# Designing a minibinder against a DUF1735 protein from Xanthomonadaceae

The exposed edge of a β-sheet poses two chemical problems at once. Its backbone offers hydrogen bonds to a partner strand in the right register, while the side chains beside it must be covered without burying unpaired polar groups. The site on this DUF1735 domain-containing protein from Xanthomonadaceae combined such an edge with hydrophobic side chains and a short helix bearing charged residues.

Target sequence: MFLDAKNEFSTAQTIATANSTNVIDLTPLKAAARDVGVGQPVYLVLTTPTAMAGSSPTLTVALQTDDNAAFSSAATLFTSAALTPADFAKGPIVIPLPSGAEKYLRLSYTAGGTVSAGTVTAGLSLDAQRWKAYPRNYVA

Starting 67-residue binder: DDYIWFFRLGNHYYAVAEFEDKNGRKVPVYAITAEPLSREKIEEMRREIIEFGRKRGLIPVPMEKFQ

Predicted starting complex, target first:
């Protein structure tokens, strides 16, 4: 009932160099003495309901945080390198959130190449069952 | 000497390295691929992460220097 939080940055947002249409406000959780990612892992989940098309199209995604809703002094918690249509075609891309989130989160998108079609859906998820460590492929 | 980690999660392979921005804040960079890892793909992803960080003015951080 109270935990059906649907934390979406973007719902089929057209891929272009832009910020996510939504900002996630963590203030209610912090007021309840909860921090995002403390005690329970939180994941960024990215999908492309409409696949990217164009000339060498890519999407770079950075997670930003700020105590100011205008993001006047935004800090980057992580960034992806350029993601391709082939990367998204294999299923959702899942990135664990690091510590350090402040009151507000948003995504900053950078479109590479020429993007003539494509949308992104991005949100936070607490469902850890979709990822596991795979020792065979982890070691350097 | 190696500050780039490789792992698999779901249907993707990840390479991650820590960088610092000009203010000393740590910024992990993730290169992600749907292609199976080969020796050649691993070296491609290493170059990709390093070049990505360089273009954004990020400084690579060797992992063993922060222990």
């Amino acid at each position: 009932m109270f935990l059906d939080a649907k934390n979406e940055f973007s719902t089929a947002q057209t891929i272009a160099t832009a910020n996510s249409t939504n900002v996630i406000d963590l203030t209610p959780l912090k007021a309840a003495a909860r921090d995002v990612g403390v005690g329970q892992p939180v994941y960024l989940v990215l999908t492309t309901p409409t696949a990217m098309a164009g000339s060498s199209p890519t999407l770079t995604v950075a997670l930003q945080t700020d105590d100011n809703a205008a993001f006047s002094s935004a800090a980057t918690l992580f960034t992806s390198a350029a993601l391709t249509p082939a990367d998204f075609a294999k299923g959702p891309i899942v990135i664990p959130l690091p510590s350090g989130a402040e009151k507000y989160l948003r995504l900053s998108y950078t479109a590479g190449g020429t993007v003539s079609a494509g949308t992104v859906t991005a949100g936070l998820s607490l469902d850890a069952q979709r990822w596991k460590a795979y020792p065979r492929n982890y070691v350097a | 000497d190696d500050y780039i980690w490789f792992f698999r999660l779901g249907n993707h392979y990840y390479a991650v390295a820590e960088f610092e921005d000009k203010n000393g804040r740590k910024v992990p960079v993730y290169a992600i691929t749907a292609e199976p890892l080969s020796r050649e793909k691993i070296e491609e992803m290493r170059r990709e992460i390093i070049e990505f960080g360089r273009k954004r003015g990020l400084i690579p951080v060797p992992m063993e220097k922060f222990q």

All structures and outcomes described here were computed, and none was measured in a laboratory.

In the starting model, the binder's third strand paired with the target through backbone hydrogen bonds from P28 and Y30 to target T79 and A81. Binder Y30 and I32 covered hydrophobic side chains, while N11, H12 and A34 met the target helix at D87 and K90. Each variant was built from, and compared with, the leading design at that stage, called the reference. Substitutions always refer to the binder.

## Variant 1: N11Y/H12L/Y30M/A34F

N11Y/H12L/Y30M/A34F was predicted to be severely damaging, and the binder could no longer be placed reliably. In the reference, binder N11 and H12 hydrogen-bonded to the backbone of target K90 and D87, respectively. Binder Y30 lay against target F78 and I95, and A34 against K90. The variant altered polar groups, removed an aromatic ring and enlarged a small loop residue, so no single cause could be assigned.

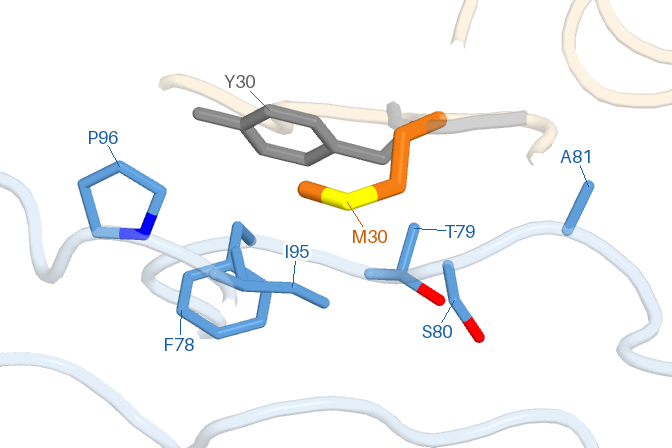
Y30M, laid onto the reference pose near target F78, I95 and P96, with the old side chain gray, the new one orange and the target's residues blue. Here and below, any dashes link polar atoms that lie close in one sampled model; a bond that most other predictions lack is treated as absent in the text.

## Variant 2: L9F/Y30K

With L9F/Y30K, predicted affinity was far lower, and no dependable complex emerged. Binder L9, in the first strand, had touched target V94 and K132, and phenylalanine added bulk there. Lysine at position 30 would have brought a charge to hydrophobic target F78 and I95, a plausible penalty that this pair did not isolate.

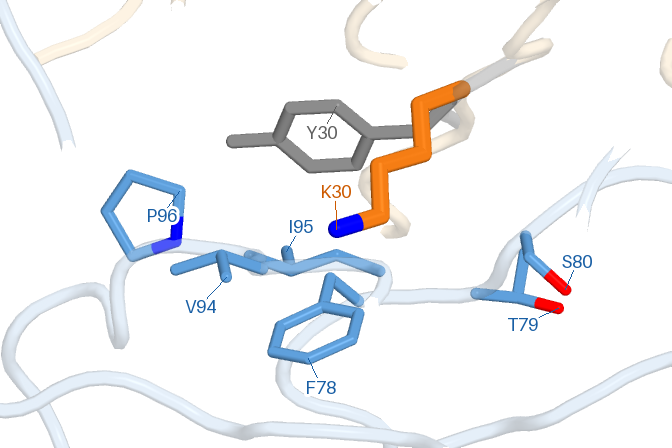
Y30K, superimposed on the reference pose beside target F78, V94, I95 and P96.

## Variant 3: F6Y/H12I

F6Y/H12I was expected to be a much weaker binder, with no well-defined binding mode. Binder F6 had made no lasting contact with the target. H12, in the second strand, had nestled among target D87, K90, G91 and I93. Isoleucine has no side-chain group for the hydrogen bond to D87, making H12I the likelier cause, although an effect of F6Y on the fold remained possible.

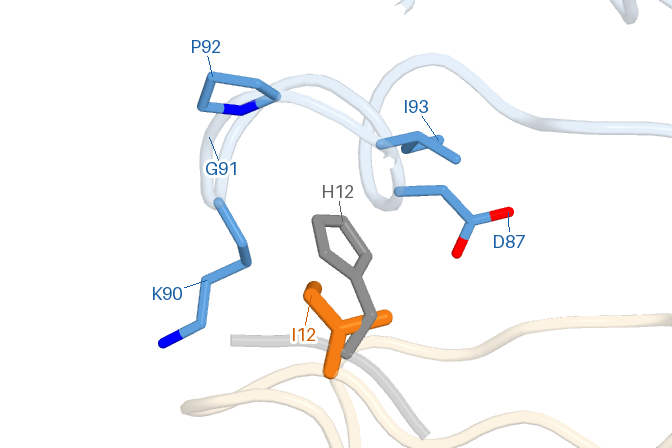
H12I, overlaid on the reference pose among target D87, K90, G91 and I93.

## Variant 4: F7Q/Y13L/K26E/V29A

The modelled interaction became far weaker with F7Q/Y13L/K26E/V29A, and the binder's position was uncertain. Binder V29 had rested against target T79, K26 had only grazed T76, and neither F7 nor Y13 had a persistent target contact. Losing two aromatic strand residues may have disturbed the binder's own sheet, but the contacts did not settle the cause.

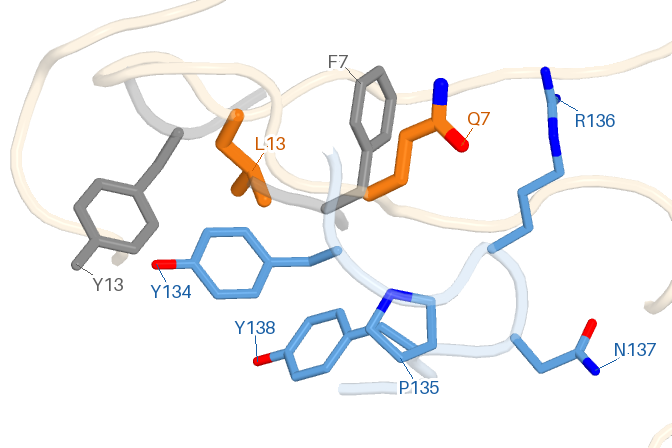
F7Q and Y13L, shown with the target segment from Y134 to Y138.

## Variant 5: Y30A

Y30A alone was predicted to be severely damaging, leaving no reliable complex. Alanine could in principle still form the backbone hydrogen bonds to target T79 and A81, but could not reach across F78 and I95 as the tyrosine ring had. The inference was that strand pairing needed the support of this side chain.

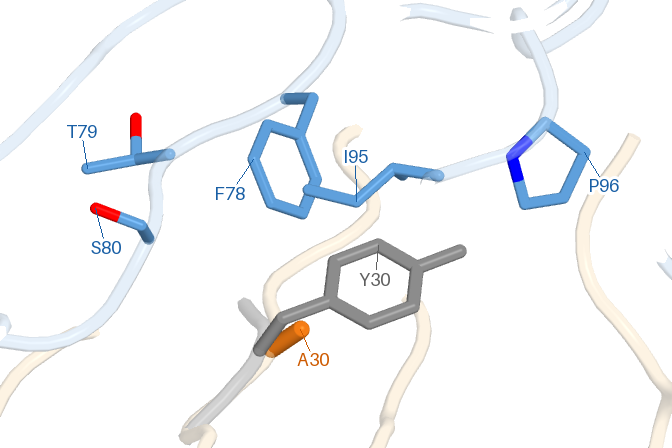
Y30A, shown near target F78, T79, I95 and P96.

## Variant 6: N11I/H12M/R25S/V29L

Predicted affinity fell sharply for N11I/H12M/R25S/V29L, which could not be docked with certainty. Nonpolar side chains replaced the binder's hydrogen-bonding partners for target K90 and D87. Serine also shortened the residue beside target A75, and leucine reshaped the one beside T79. Loss of the polar pair was a reasonable explanation, though not the only one.

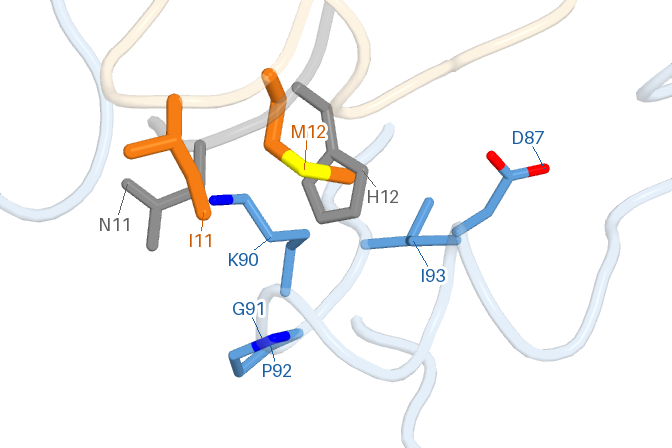
H12M and N11I, laid onto the reference pose near target D87, K90 and I93.

## Variant 7: V29I

V29I was expected to be a weaker binder. Isoleucine kept the contact with target T79, and binder L9 gained one with P96, but binder H12 no longer sat snugly against D87 and G91. The extra methylene group in the pairing strand may have shifted the binder enough to loosen its fit at the target helix.

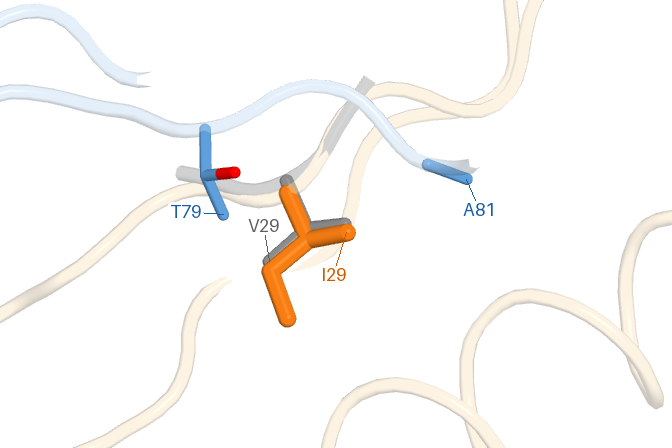
V29I, shown beside target T79 and A81.

## Variant 8: I32V/A34P

I32V/A34P made the modelled interaction much weaker, and no trustworthy arrangement remained. Binder I32 had filled the space between target L83, I93 and I95, where valine would offer less surface. Binder A34 had hydrogen-bonded to target D87 through its backbone, and proline both lacks an amide hydrogen and constrains a loop. Either change could have been responsible.

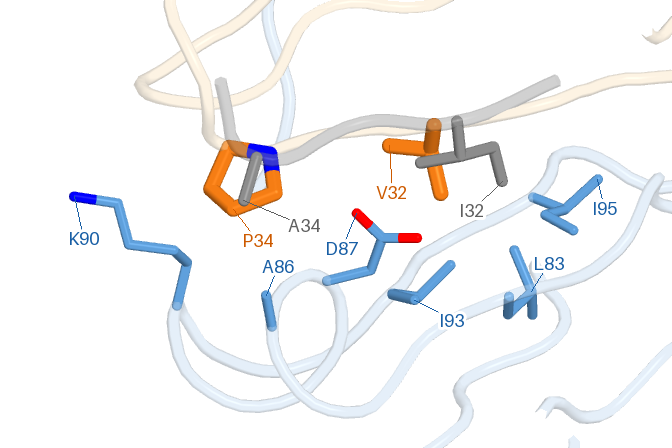
I32V and A34P, superimposed on the reference pose near target L83, D87, K90, I93 and I95.

## Variant 9: H12Y

H12Y by itself gave a far lower predicted affinity and an ill-defined complex. Tyrosine is aromatic and can donate a hydrogen bond, but its hydroxyl lies farther out than the nitrogens of histidine. The site bounded by target D87, K90, G91 and I93 therefore seemed to require the size and geometry of the imidazole ring.

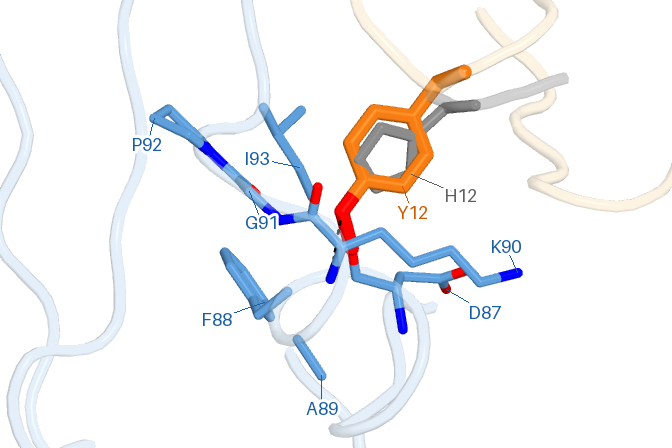
H12Y, shown with target residues D87 through I93.

## Variant 10: I42R

I42R was predicted to be advantageous and became the reference. The isoleucine, in the binder's helix, had no consistent target contact, whereas arginine reached V139 near the target's C-terminus. Binder L9 also gained contacts with target Y43 and P96. A long side chain with a solvent-compatible tip probably suited this peripheral position, although the V139 contact did not persist to the final model.

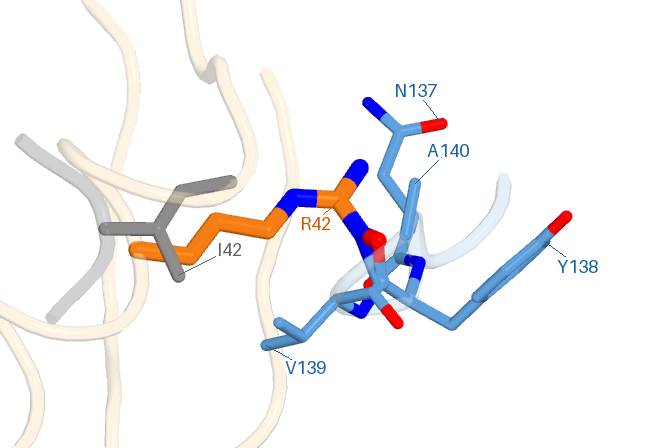
I42R, shown near target N137, Y138, V139 and A140.

## Variant 11: K26P/A31Y/T33S/F52V

K26P/A31Y/T33S/F52V was expected to be a stronger binder, and all four substitutions were carried forward. Binder Y31 settled against target A81, which alanine had only brushed. In the binder's helix, V52 kept contacts with target T79 and A81 but lost T60, and E48 drew away from A81. Binder P26 and S33 remained marginal to the interface.

Elsewhere, binder R25 formed a salt bridge with target E102, and V27 met F78. The larger residue at 31 and the smaller one at 52 may have complemented each other around target A81, but their contributions were not separated.

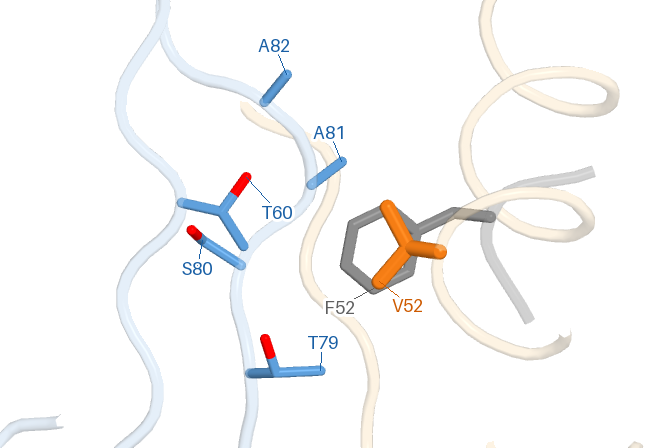
F52V, shown near target T60, T79 and A81.

## Variant 12: R25H/Y30K/I32R/R56H

R25H/Y30K/I32R/R56H was predicted to be highly damaging, with no credible placement of the binder. Two positive charges replaced the binder residues covering target F78, L83, I93, I95 and P96, where shedding water would probably be costly. The histidines also replaced arginines that had formed the salt bridge with target E102 and a hydrogen bond to target T110.

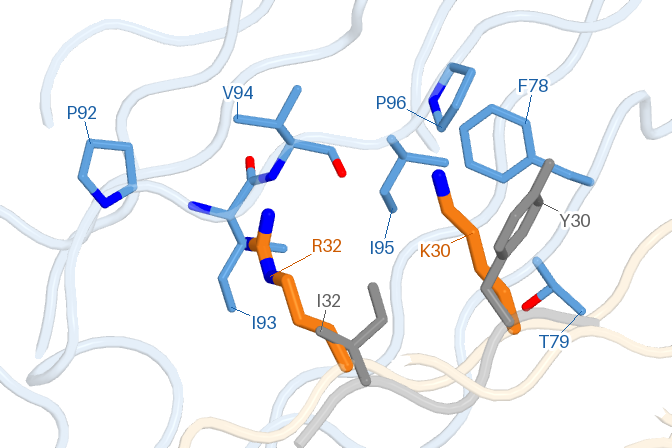
Y30K and I32R, overlaid on the reference pose near target F78, I93, I95 and P96.

## Variant 13: R25Q/I32K/A34M/E48Y

For R25Q/I32K/A34M/E48Y, predicted affinity was much lower and the geometry of the complex was unresolved. Glutamine lacked the charge to pair with target E102, lysine was a poor chemical match for L83, I93 and I95, and methionine may have crowded K90. Binder E48 had only skimmed target A81 and A82. The individual effects remained unknown.

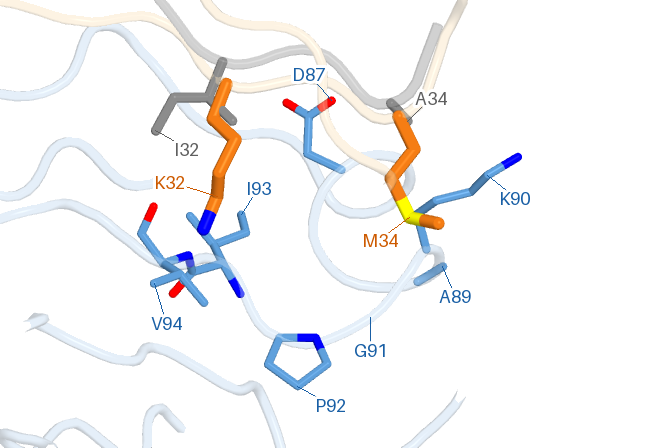
I32K and A34M, laid onto the reference pose near target D87, K90 and I93.

## Variant 14: P28R/K65H

The modelled interaction grew stronger with P28R/K65H, which became the reference. Binder R28 kept the backbone hydrogen bond to target T79 and added one to L77, although target F78 lost its contacts with binder residues 27 and 28. Replacing proline supplies a backbone amide hydrogen, which probably allowed the strand pairing to extend. Position 65 had no stable target contact before or after, so P28R was the likelier contributor, though it was not tested alone.

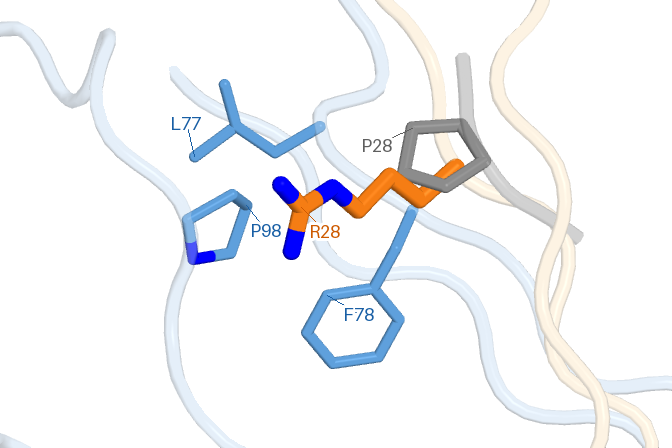
P28R, shown beside target L77, F78 and P98.

## Variant 15: L37F/R56K

L37F/R56K was expected to be a weaker binder. In the reference, binder R56 lay against target T79 and hydrogen-bonded to it. Lysine kept the charge but held neither interaction, and binder V52 lost contact with target A81. Binder F37 came only loosely alongside target Y138 and A140, and R28 gained a contact with P98. These gains apparently did not offset losing the reach and hydrogen-bonding geometry of arginine.

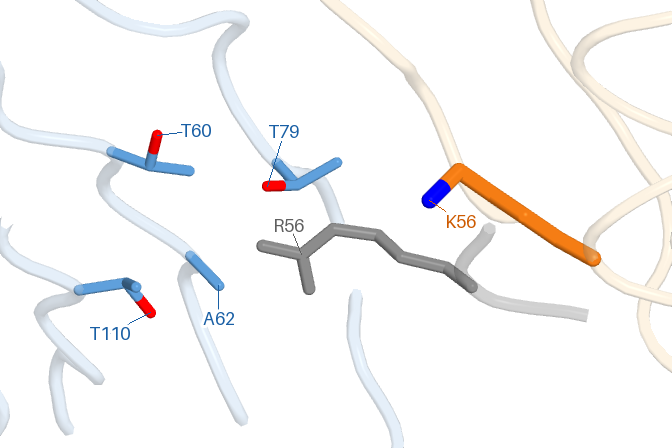
R56K, shown near target T60, A62, T79 and T110.

## Variant 16: D2N

D2N was predicted to be tolerated, with essentially no change, and was not carried forward. Neither side chain engaged the target from this N-terminal loop, so removing the charge seemed to matter little. Binder L9 gained a contact with target Y43 without an evident benefit.

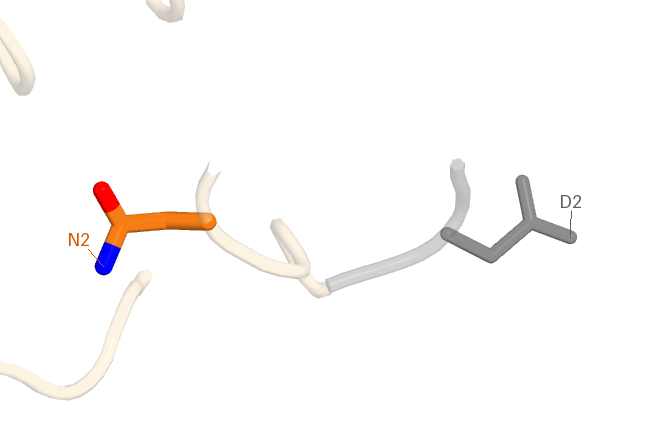
D2N, with the old binder laid onto the new pose and no target residue close enough to be drawn.

## Variant 17: N11V/Y30K/A34E/L37I

N11V/Y30K/A34E/L37I had a far lower predicted affinity and no dependable binding mode. Valine removed the side-chain amide beside target K90, lysine again faced F78 and I95, and glutamate brought a negative charge near D87. Binder L37 had not been a regular contact. Each of the first three changes offered a plausible cause.

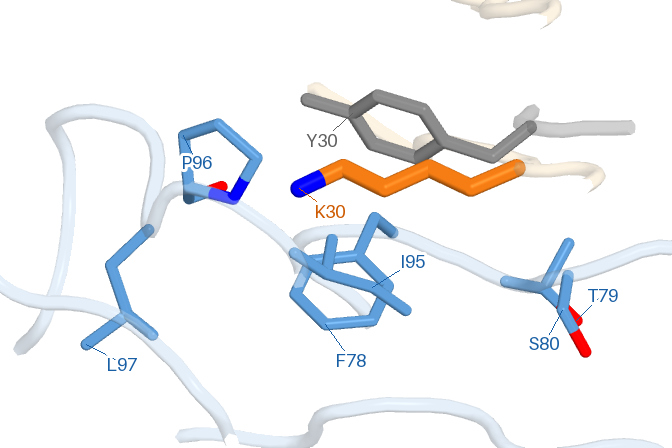
Y30K, superimposed on the reference pose near target F78, I95, P96 and L97.

## The final design

The best design was variant 14, carrying K26P/P28R/A31Y/T33S/I42R/F52V/K65H. It was expected to be a much stronger binder than the starting design, and its interface was modelled with confidence.

Final sequence: DDYIWFFRLGNHYYAVAEFEDKNGRPVRVYYISAEPLSREKREEMRREIIEVGRKRGLIPVPMEHFQ

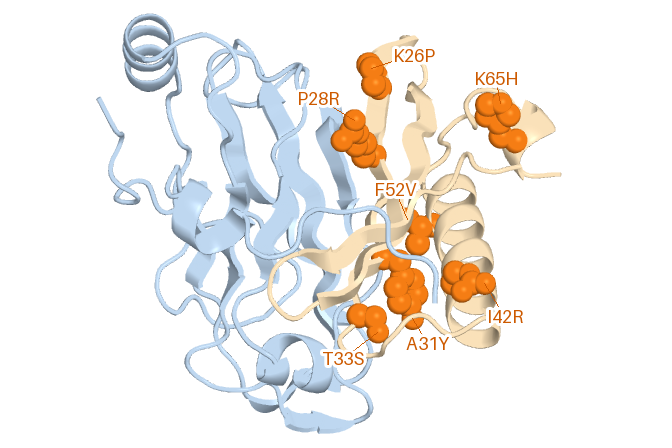
The final complex, with the target pale blue, the binder pale orange and the side chains that differ from the start as orange spheres.

## What this target wants from a binder

The predictions favored a strand paired with target L77, T79 and A81 through binder positions 28 and 30, with a free backbone amide at 28. Position 30 favored tyrosine over target F78 and I95, and position 32 isoleucine among L83, I93 and I95. Every variant with a smaller or charged residue at either position fared much worse, although only Y30A was tested alone. At position 29, valine was preferred to isoleucine.

At the target helix, the models favored histidine at 12 for its fit and its hydrogen bond to the D87 backbone, and even tyrosine was a poor replacement. Asparagine at 11 and a small, non-proline residue at 34 also appeared worth keeping, on the evidence of combined substitutions. Binder L9 and Y14, which contacted target V94, completed this side of the interface.

Around this core, the predictions favored Y31 with V52 beside target A81, arginine at 25 for E102, arginine at 56 for T79, and arginine at the peripheral position 42. They argued against placing charge on the hydrophobic patch or trading the polar contacts at the target helix for nonpolar bulk.